# Side-chain swaps in a minibinder for an SCP2 domain-containing protein

The target is an SCP2 domain-containing protein from Bacillaceae: MIEAVKTFLVKIKEQGHVLPLIHQADVQINLRCEEQTIQLMIKNGTIMSLQNSEAQPTKYEITGTPAAMKKLLEGTEWLRVLEQQRQLKVTAPLRTTLLLESLFFLTKAQNHPLAKII

The starting design is a 75-residue minibinder: MSEEELEAYLAKKEYKRRLRELLREVKSKVKDERKVREVEDTIETYKLYIDVEDLEFNRRYFEKVVNELKEMAGI

The site is mostly helical. Target L21, L94, L98, L99 and F105 offer nonpolar surface, as does W78 in a loop, while R80, R95, E101 and S102 add charged and polar groups. The binder meets them with helix 2, helix 3 and the connecting loop.

All structures and outcomes here come from computed predictions, not measurements. Each step is compared with the reference, the best design so far, which is initially the starting design.

## Step 1: T42I/E53M

On binder helix 2, T42 rests against target L94 and R95, while E53 touches target F105 and lies near the like-charged E101. With both made hydrophobic, predicted affinity decreases. The variant has no reliable pose, so contacts cannot explain the loss.

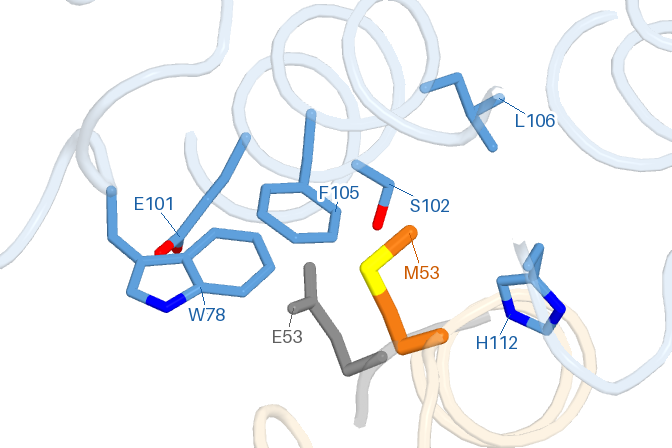
Binder swap E53M, with the old side chain gray, the new one orange, and target W78, E101, S102, F105, L106 and H112 blue. Dashes in these pictures mark polar contacts in a single prediction; the text goes by what most predictions agree on, which may be fewer bonds.

## Step 2: T42V/L48V/E68L

Valines replace T42, beside target L94 and R95, and L48, beside target L21. Leucine replaces E68 on helix 3, which forms a salt bridge with target R80 and touches L94. The variant ranks lower, and its placement is uncertain. Leucine cannot keep the salt bridge, which is one possible cost.

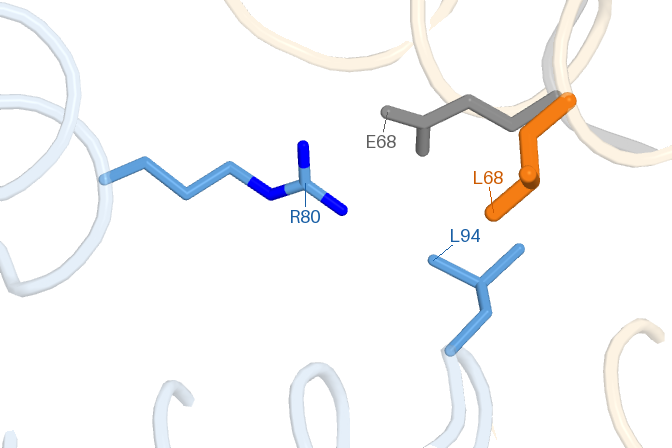
E68L overlaid on the reference pose, with target R80 and L94.

## Step 3: E53L/F57E/E68H

Binder loop residue F57 lies against target W78 and E101. It changes along with E53, near target F105, and E68, the partner of target R80. The combination is predicted to be deleterious. No dependable structure results, but E57 may reintroduce the repulsion from target E101 that E53L removes.

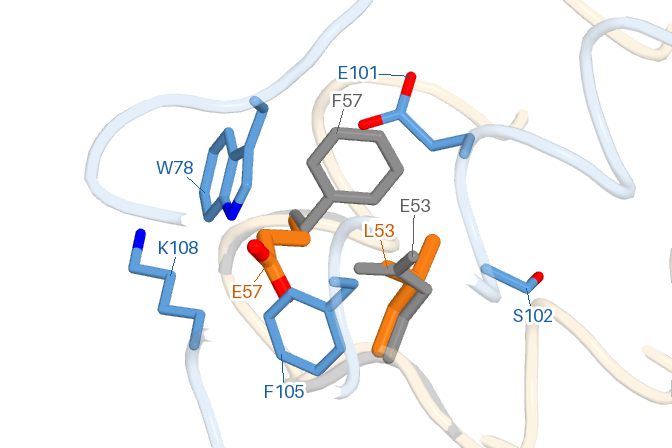
E53L/F57E on the reference pose, with target W78, E101, S102, F105 and K108.

## Step 4: T42L/E53F

Larger nonpolar residues replace T42, next to target L94 and R95, and E53, next to target E101 and F105. Predicted affinity decreases. Crowding is conceivable at either position, although the modelled complex is too uncertain to show it.

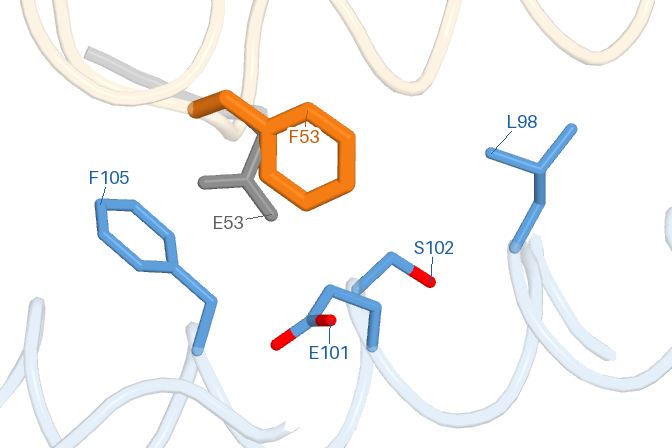
E53F with target L98, E101, S102 and F105.

## Step 5: Y49H/R60P

Y49 on binder helix 2 lies across target L98, E101 and S102, whereas R60 on helix 3 only grazes target V81. The pair of swaps is predicted to be neutral and is not carried forward.

H49 hydrogen-bonds to target S102 and the backbone of L98. P60 makes no lasting contact, and binder Y61 loses its hydrogen bond to target Q84. Gains and losses may roughly cancel.

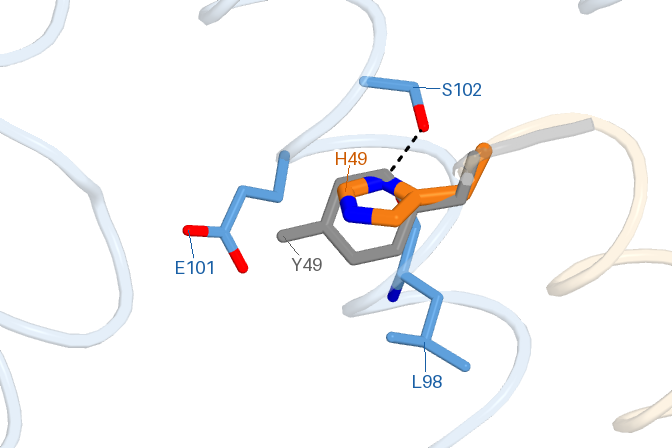
Y49H with target L98, E101 and S102.

## Step 6: T45K/V52P

On binder helix 2, T45 hydrogen-bonds to target R95 and touches L99, and V52 meets target S102. These swaps are predicted to destabilize the complex. Without a trustworthy pose, general chemistry suggests two causes: lysine could repel R95, and proline, lacking a backbone NH, could distort the helix.

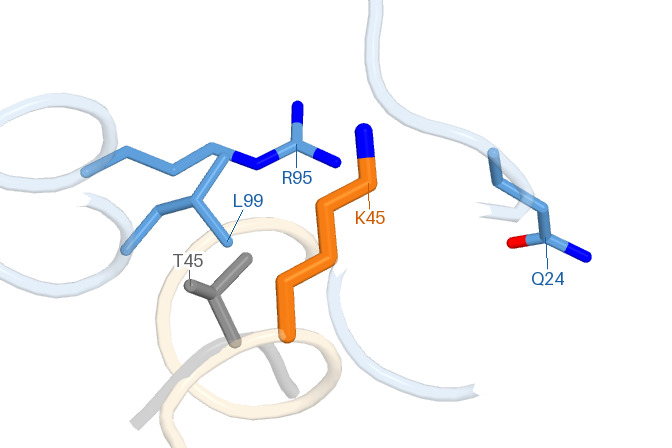
T45K overlaid on the reference pose, with target Q24, R95 and L99.

## Step 7: T42V/T45H/E53I

Both binder threonines contact target R95, and E53 sits farther along the helix by target F105. The design carrying all three swaps ranks lower. Its binding mode is unresolved, leaving the cause open.

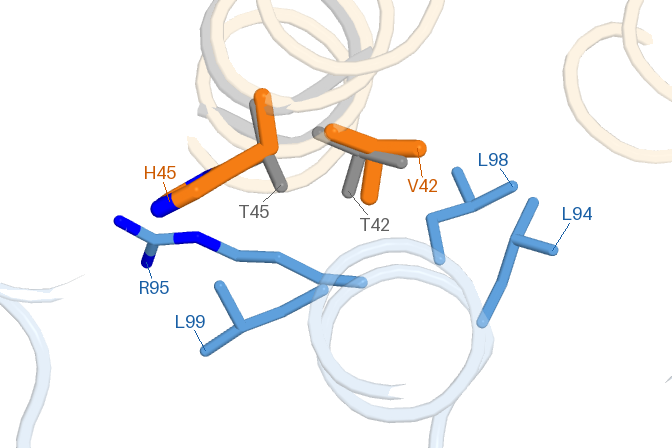
T45H/T42V on the reference pose, with target L94, R95, L98 and L99.

## Step 8: Y46I/E56F/L69I

Binder Y46 covers target L98 and binder L69 meets target L94, while E56 in the loop has no steady partner. Predicted affinity decreases, and no clear pose emerges. Isoleucine branches close to the backbone and may fit these helical positions less well.

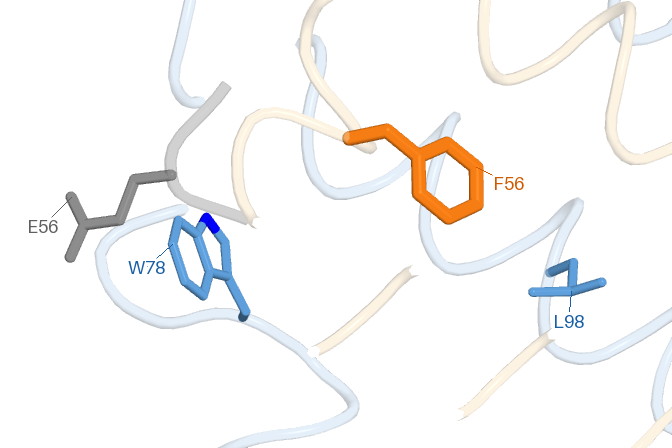
E56F overlaid on the reference pose, with target W78 and L98.

## Step 9: E53D/E68D

E53, near target E101, and E68, paired with target R80, each keep their charge but lose a methylene group. The change is predicted to be deleterious. The new geometry is uncertain, but charge alone seems insufficient: reach may matter, and aspartate is also a poorer helix former.

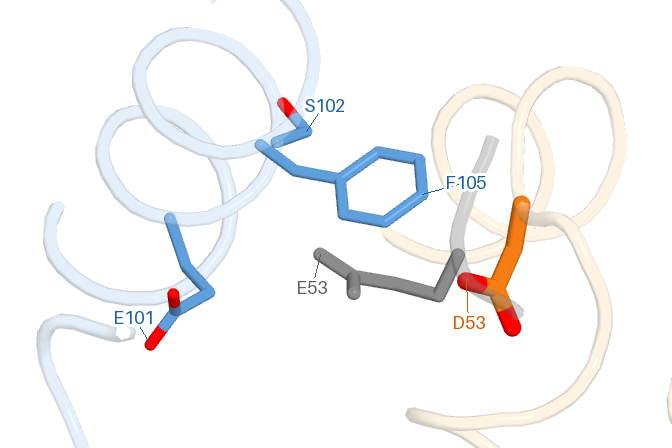
E53D with target E101, S102 and F105.

## Step 10: V52T/E53G/M72Q

Binder V52, E53 and M72 touch target S102, F105 and L94, respectively. The variant ranks lower and cannot be placed with confidence. All three swaps reduce nonpolar surface, and glycine may also loosen helix 2.

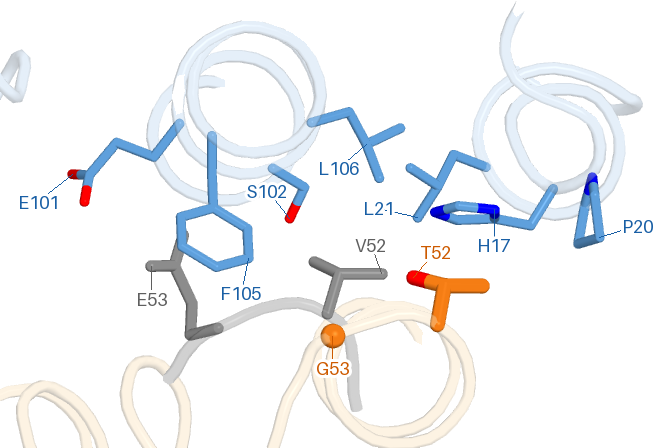
V52T/E53G with target H17, P20, L21, E101, S102, F105 and L106.

## Step 11: T45D/Y49R/Y61N

In the reference, T45 hydrogen-bonds to target R95, Y49 spans target L98, E101 and S102, and Y61 contacts target R80 and Q84. Predicted affinity is about unchanged, so the reference stays.

In a shifted pose, D45 forms a salt bridge with target R95. R49 forms one with target E101 and hydrogen-bonds to S102 and the L98 backbone. However, N61 has no steady contact, and binder T42 and Y46 part from target L94 and L98, respectively. Lost packing plausibly offsets the new charge pairs.

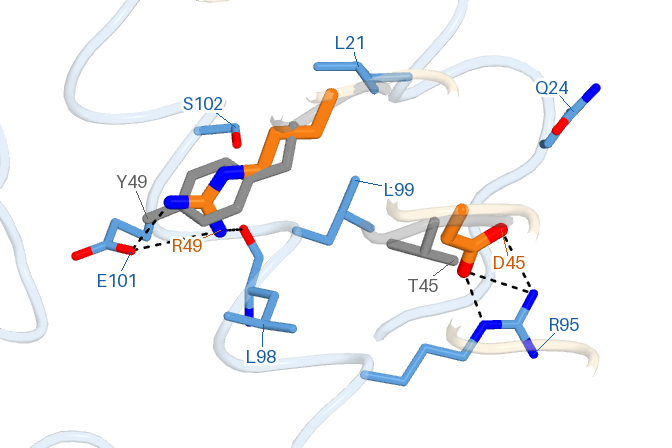
Y49R/T45D with target L21, Q24, R95, L98, L99, E101 and S102.

## Step 12: T45D/E53M/Y61D

Aspartates replace T45, beside target R95 and L99, and Y61, beside target R80 and Q84. Methionine replaces E53, near target E101 and F105. Predicted affinity increases greatly, and this variant becomes the reference.

D45 and D61 form salt bridges with target R95 and R80, respectively, although D61 also lies near the acidic E101. M53 settles against target S102 and F105. As the pose shifts, binder Y49 leaves target E101 for L21 and L99, and binder V52 reaches target L21 while L48 loses it.

The likely benefit is acids facing arginines together with an uncharged side chain at position 53. No swap earns the credit alone: E53M belongs to a lower-ranked variant in step 1, and T45D to a neutral one in step 11.

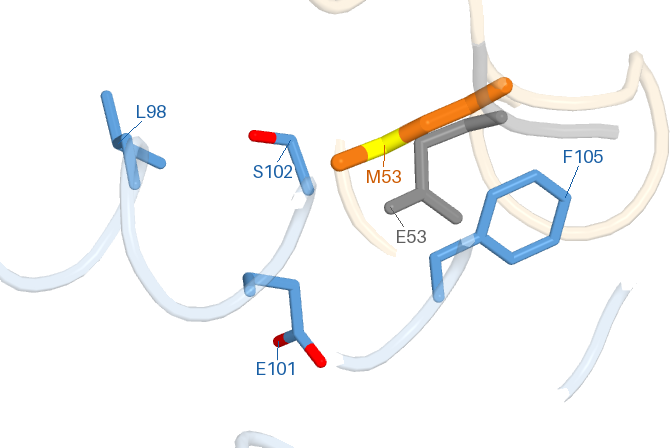
E53M with target L98, E101, S102 and F105.

## Step 13: F57M/E68Q

In the new reference, F57 still touches target W78 and E101, and E68 still pairs with target R80. This variant ranks far lower, with no reliable pose. Glutamine keeps the length of glutamate without its charge, so the salt bridge may matter, though losing the aromatic ring could also contribute.

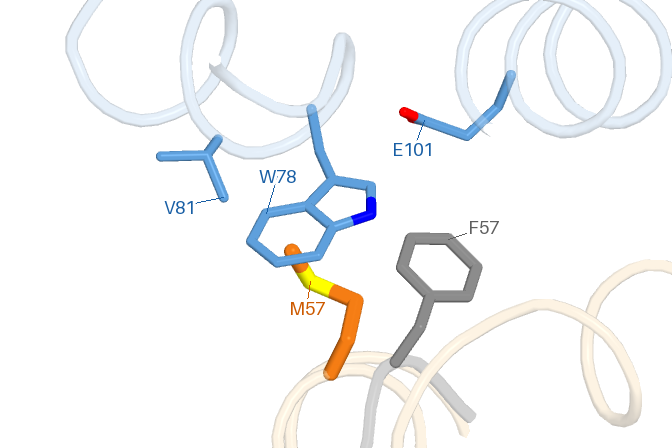
F57M with target W78, V81 and E101.

## Step 14: E5L/E68F

E5 on binder helix 1 makes no steady target contact, whereas E68 engages target R80 and L94. The swaps are predicted to destabilize the complex severely. The structure is uncertain, but with position 5 outside the interface, E68F is the likelier cause.

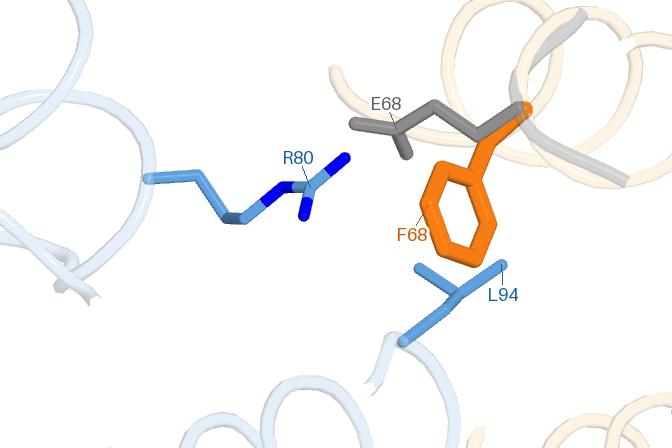
E68F overlaid on the reference pose, with target R80 and L94.

## Step 15: T42E/D51Y/E68M

Binder T42 sits against target L94 and R95, D51 only brushes target I118, and E68 pairs with target R80. Predicted affinity decreases sharply. No new contacts can be assigned, but the result again fits a need for glutamate at position 68.

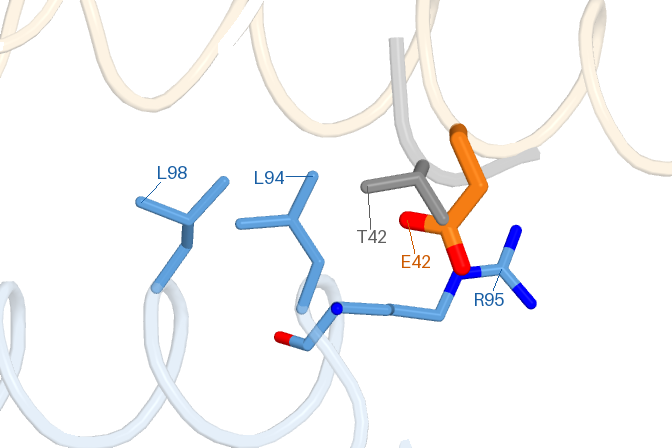
T42E with target L94, R95 and L98.

## Step 16: E5Q/V65L/L69A

On binder helix 3, V65 meets target L98 and L69 meets target L94; E5 has no regular partner. The combination is predicted to be strongly deleterious, and the pose is poorly defined. Enlarging one side chain while trimming its neighbor a turn away may spoil the fit against the target leucines.

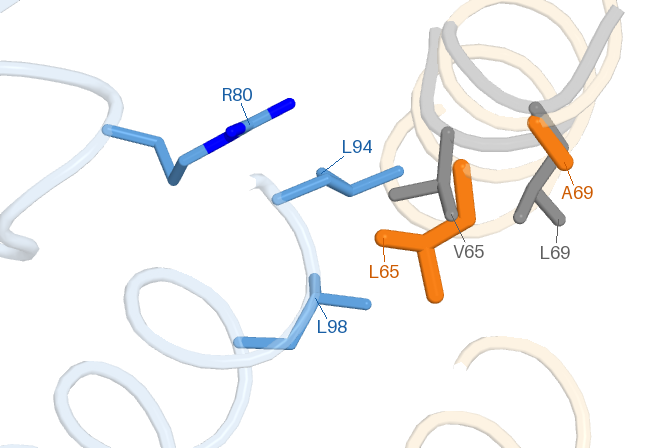
V65L/L69A on the reference pose, with target R80, L94 and L98.

## Step 17: Y49H/M53L

Binder Y49 now contacts target L21, L98, L99 and S102, and M53 contacts target S102 and F105. The variant ranks far higher and becomes the reference, keeping D45 and D61.

H49 retains the tyrosine's partners with a smaller ring, while L53 lies against target W78, S102 and L106. The pose shifts: binder L48 regains target L21 and binder N58 reaches target W78, as F57 leaves target W78 and E101 and D54 leaves target F105.

More compact side chains may let helix 2 seat better. Context probably matters too, since Y49H is part of a neutral variant in step 5, and L53 of a lower-ranked one in step 3.

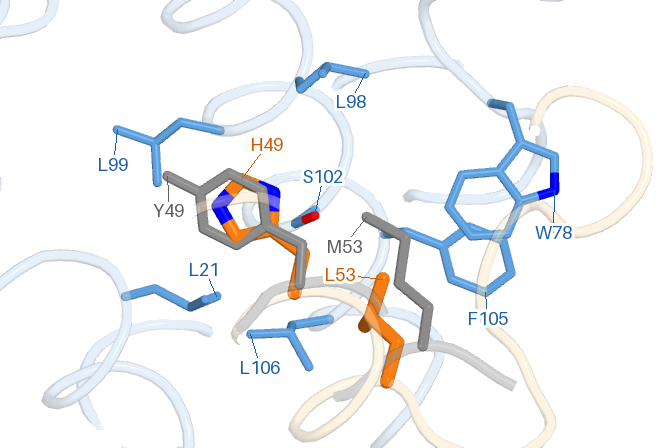
Y49H/M53L with target L21, W78, L98, L99, S102, F105 and L106.

## Step 18: L53F/E56D/L69F

Phenylalanines replace L53, among target W78, S102 and L106, and L69, against target L94. Aspartate replaces E56, which now hydrogen-bonds to target H112. Predicted affinity decreases steeply. No convincing pose remains, but the rings may be too bulky, and the shorter acid may fall short of H112.

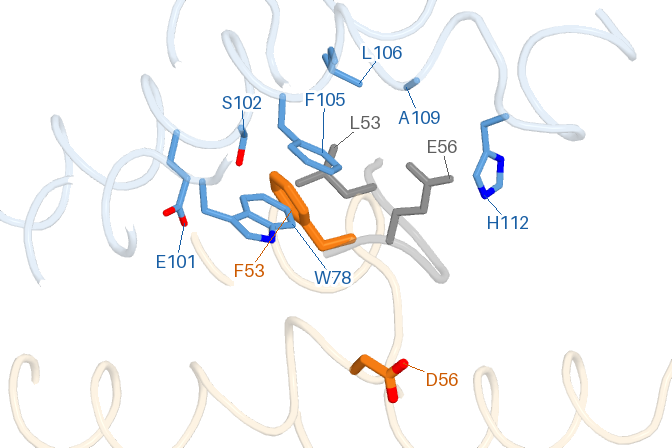
L53F/E56D on the reference pose, with target W78, E101, S102, F105, L106, A109 and H112.

## Step 19: D45T/H49R/D51E

Binder D45 pairs with target R95, H49 touches target L21, L98, L99 and S102, and D51 has no steady contact. The swaps are predicted to destabilize the complex and are not kept.

T45 touches target R95 and L99 without a salt bridge, and E51 stays unengaged. R49 pairs with target E101 and hydrogen-bonds to the L98 backbone, but gives up L21 and L99. Binder F57 gains target W78 and F105, while N58 loses target W78 and L48 loses target P20 and L21. As in step 11, the arginine's salt bridge seems not to outweigh the accompanying losses.

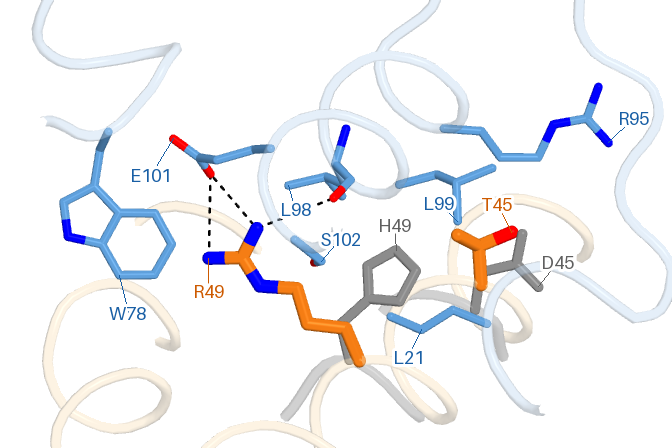
H49R/D45T with target L21, W78, R95, L98, L99, E101 and S102.

## The design with T45D/Y49H/E53L/Y61D

The best design in the series comes from step 17 and ranks far higher than the start: MSEEELEAYLAKKEYKRRLRELLREVKSKVKDERKVREVEDTIEDYKLHIDVLDLEFNRRDFEKVVNELKEMAGI

Its interface is predicted with confidence.

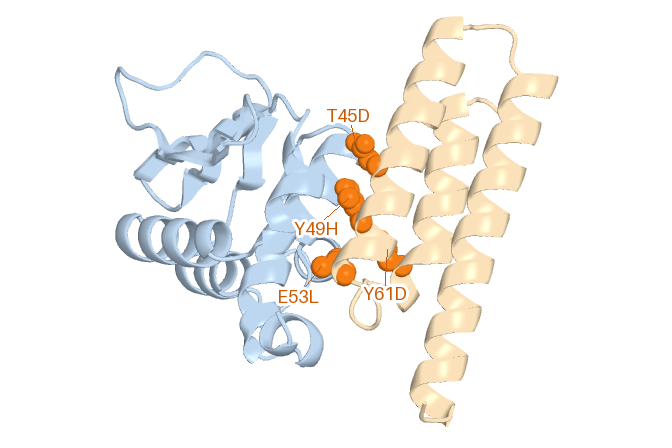
The whole final complex, with the target pale blue, the binder pale orange, and side chains that differ from the start as orange spheres.

## What this target wants from a binder

The predictions favor acids facing the target's arginines: binder D41 and D45 at R95, and binder D61 and E68 at R80. Every variant that replaces E68 ranks lower, even with aspartate or glutamine, although each also carries other swaps.

They also favor close nonpolar packing. Binder T42, L69 and M72 cover target L94, binder Y46 and V65 cover target L98, and binder L48 and V52 meet target L21. The best combination places a compact histidine at position 49 and an uncharged, medium-sized leucine at 53. In the loop, E56 hydrogen-bonds to target H112 and N58 touches target W78.

The predictions disfavor combinations that replace T42 or L69, put phenylalanine at 53, or put lysine at 45 with proline at 52. Salt bridges gained while packing is lost bring no predicted advantage. Because no swap is tested alone, these preferences apply to sets of residues, and the favored set matches the target's arginines while keeping its leucines covered.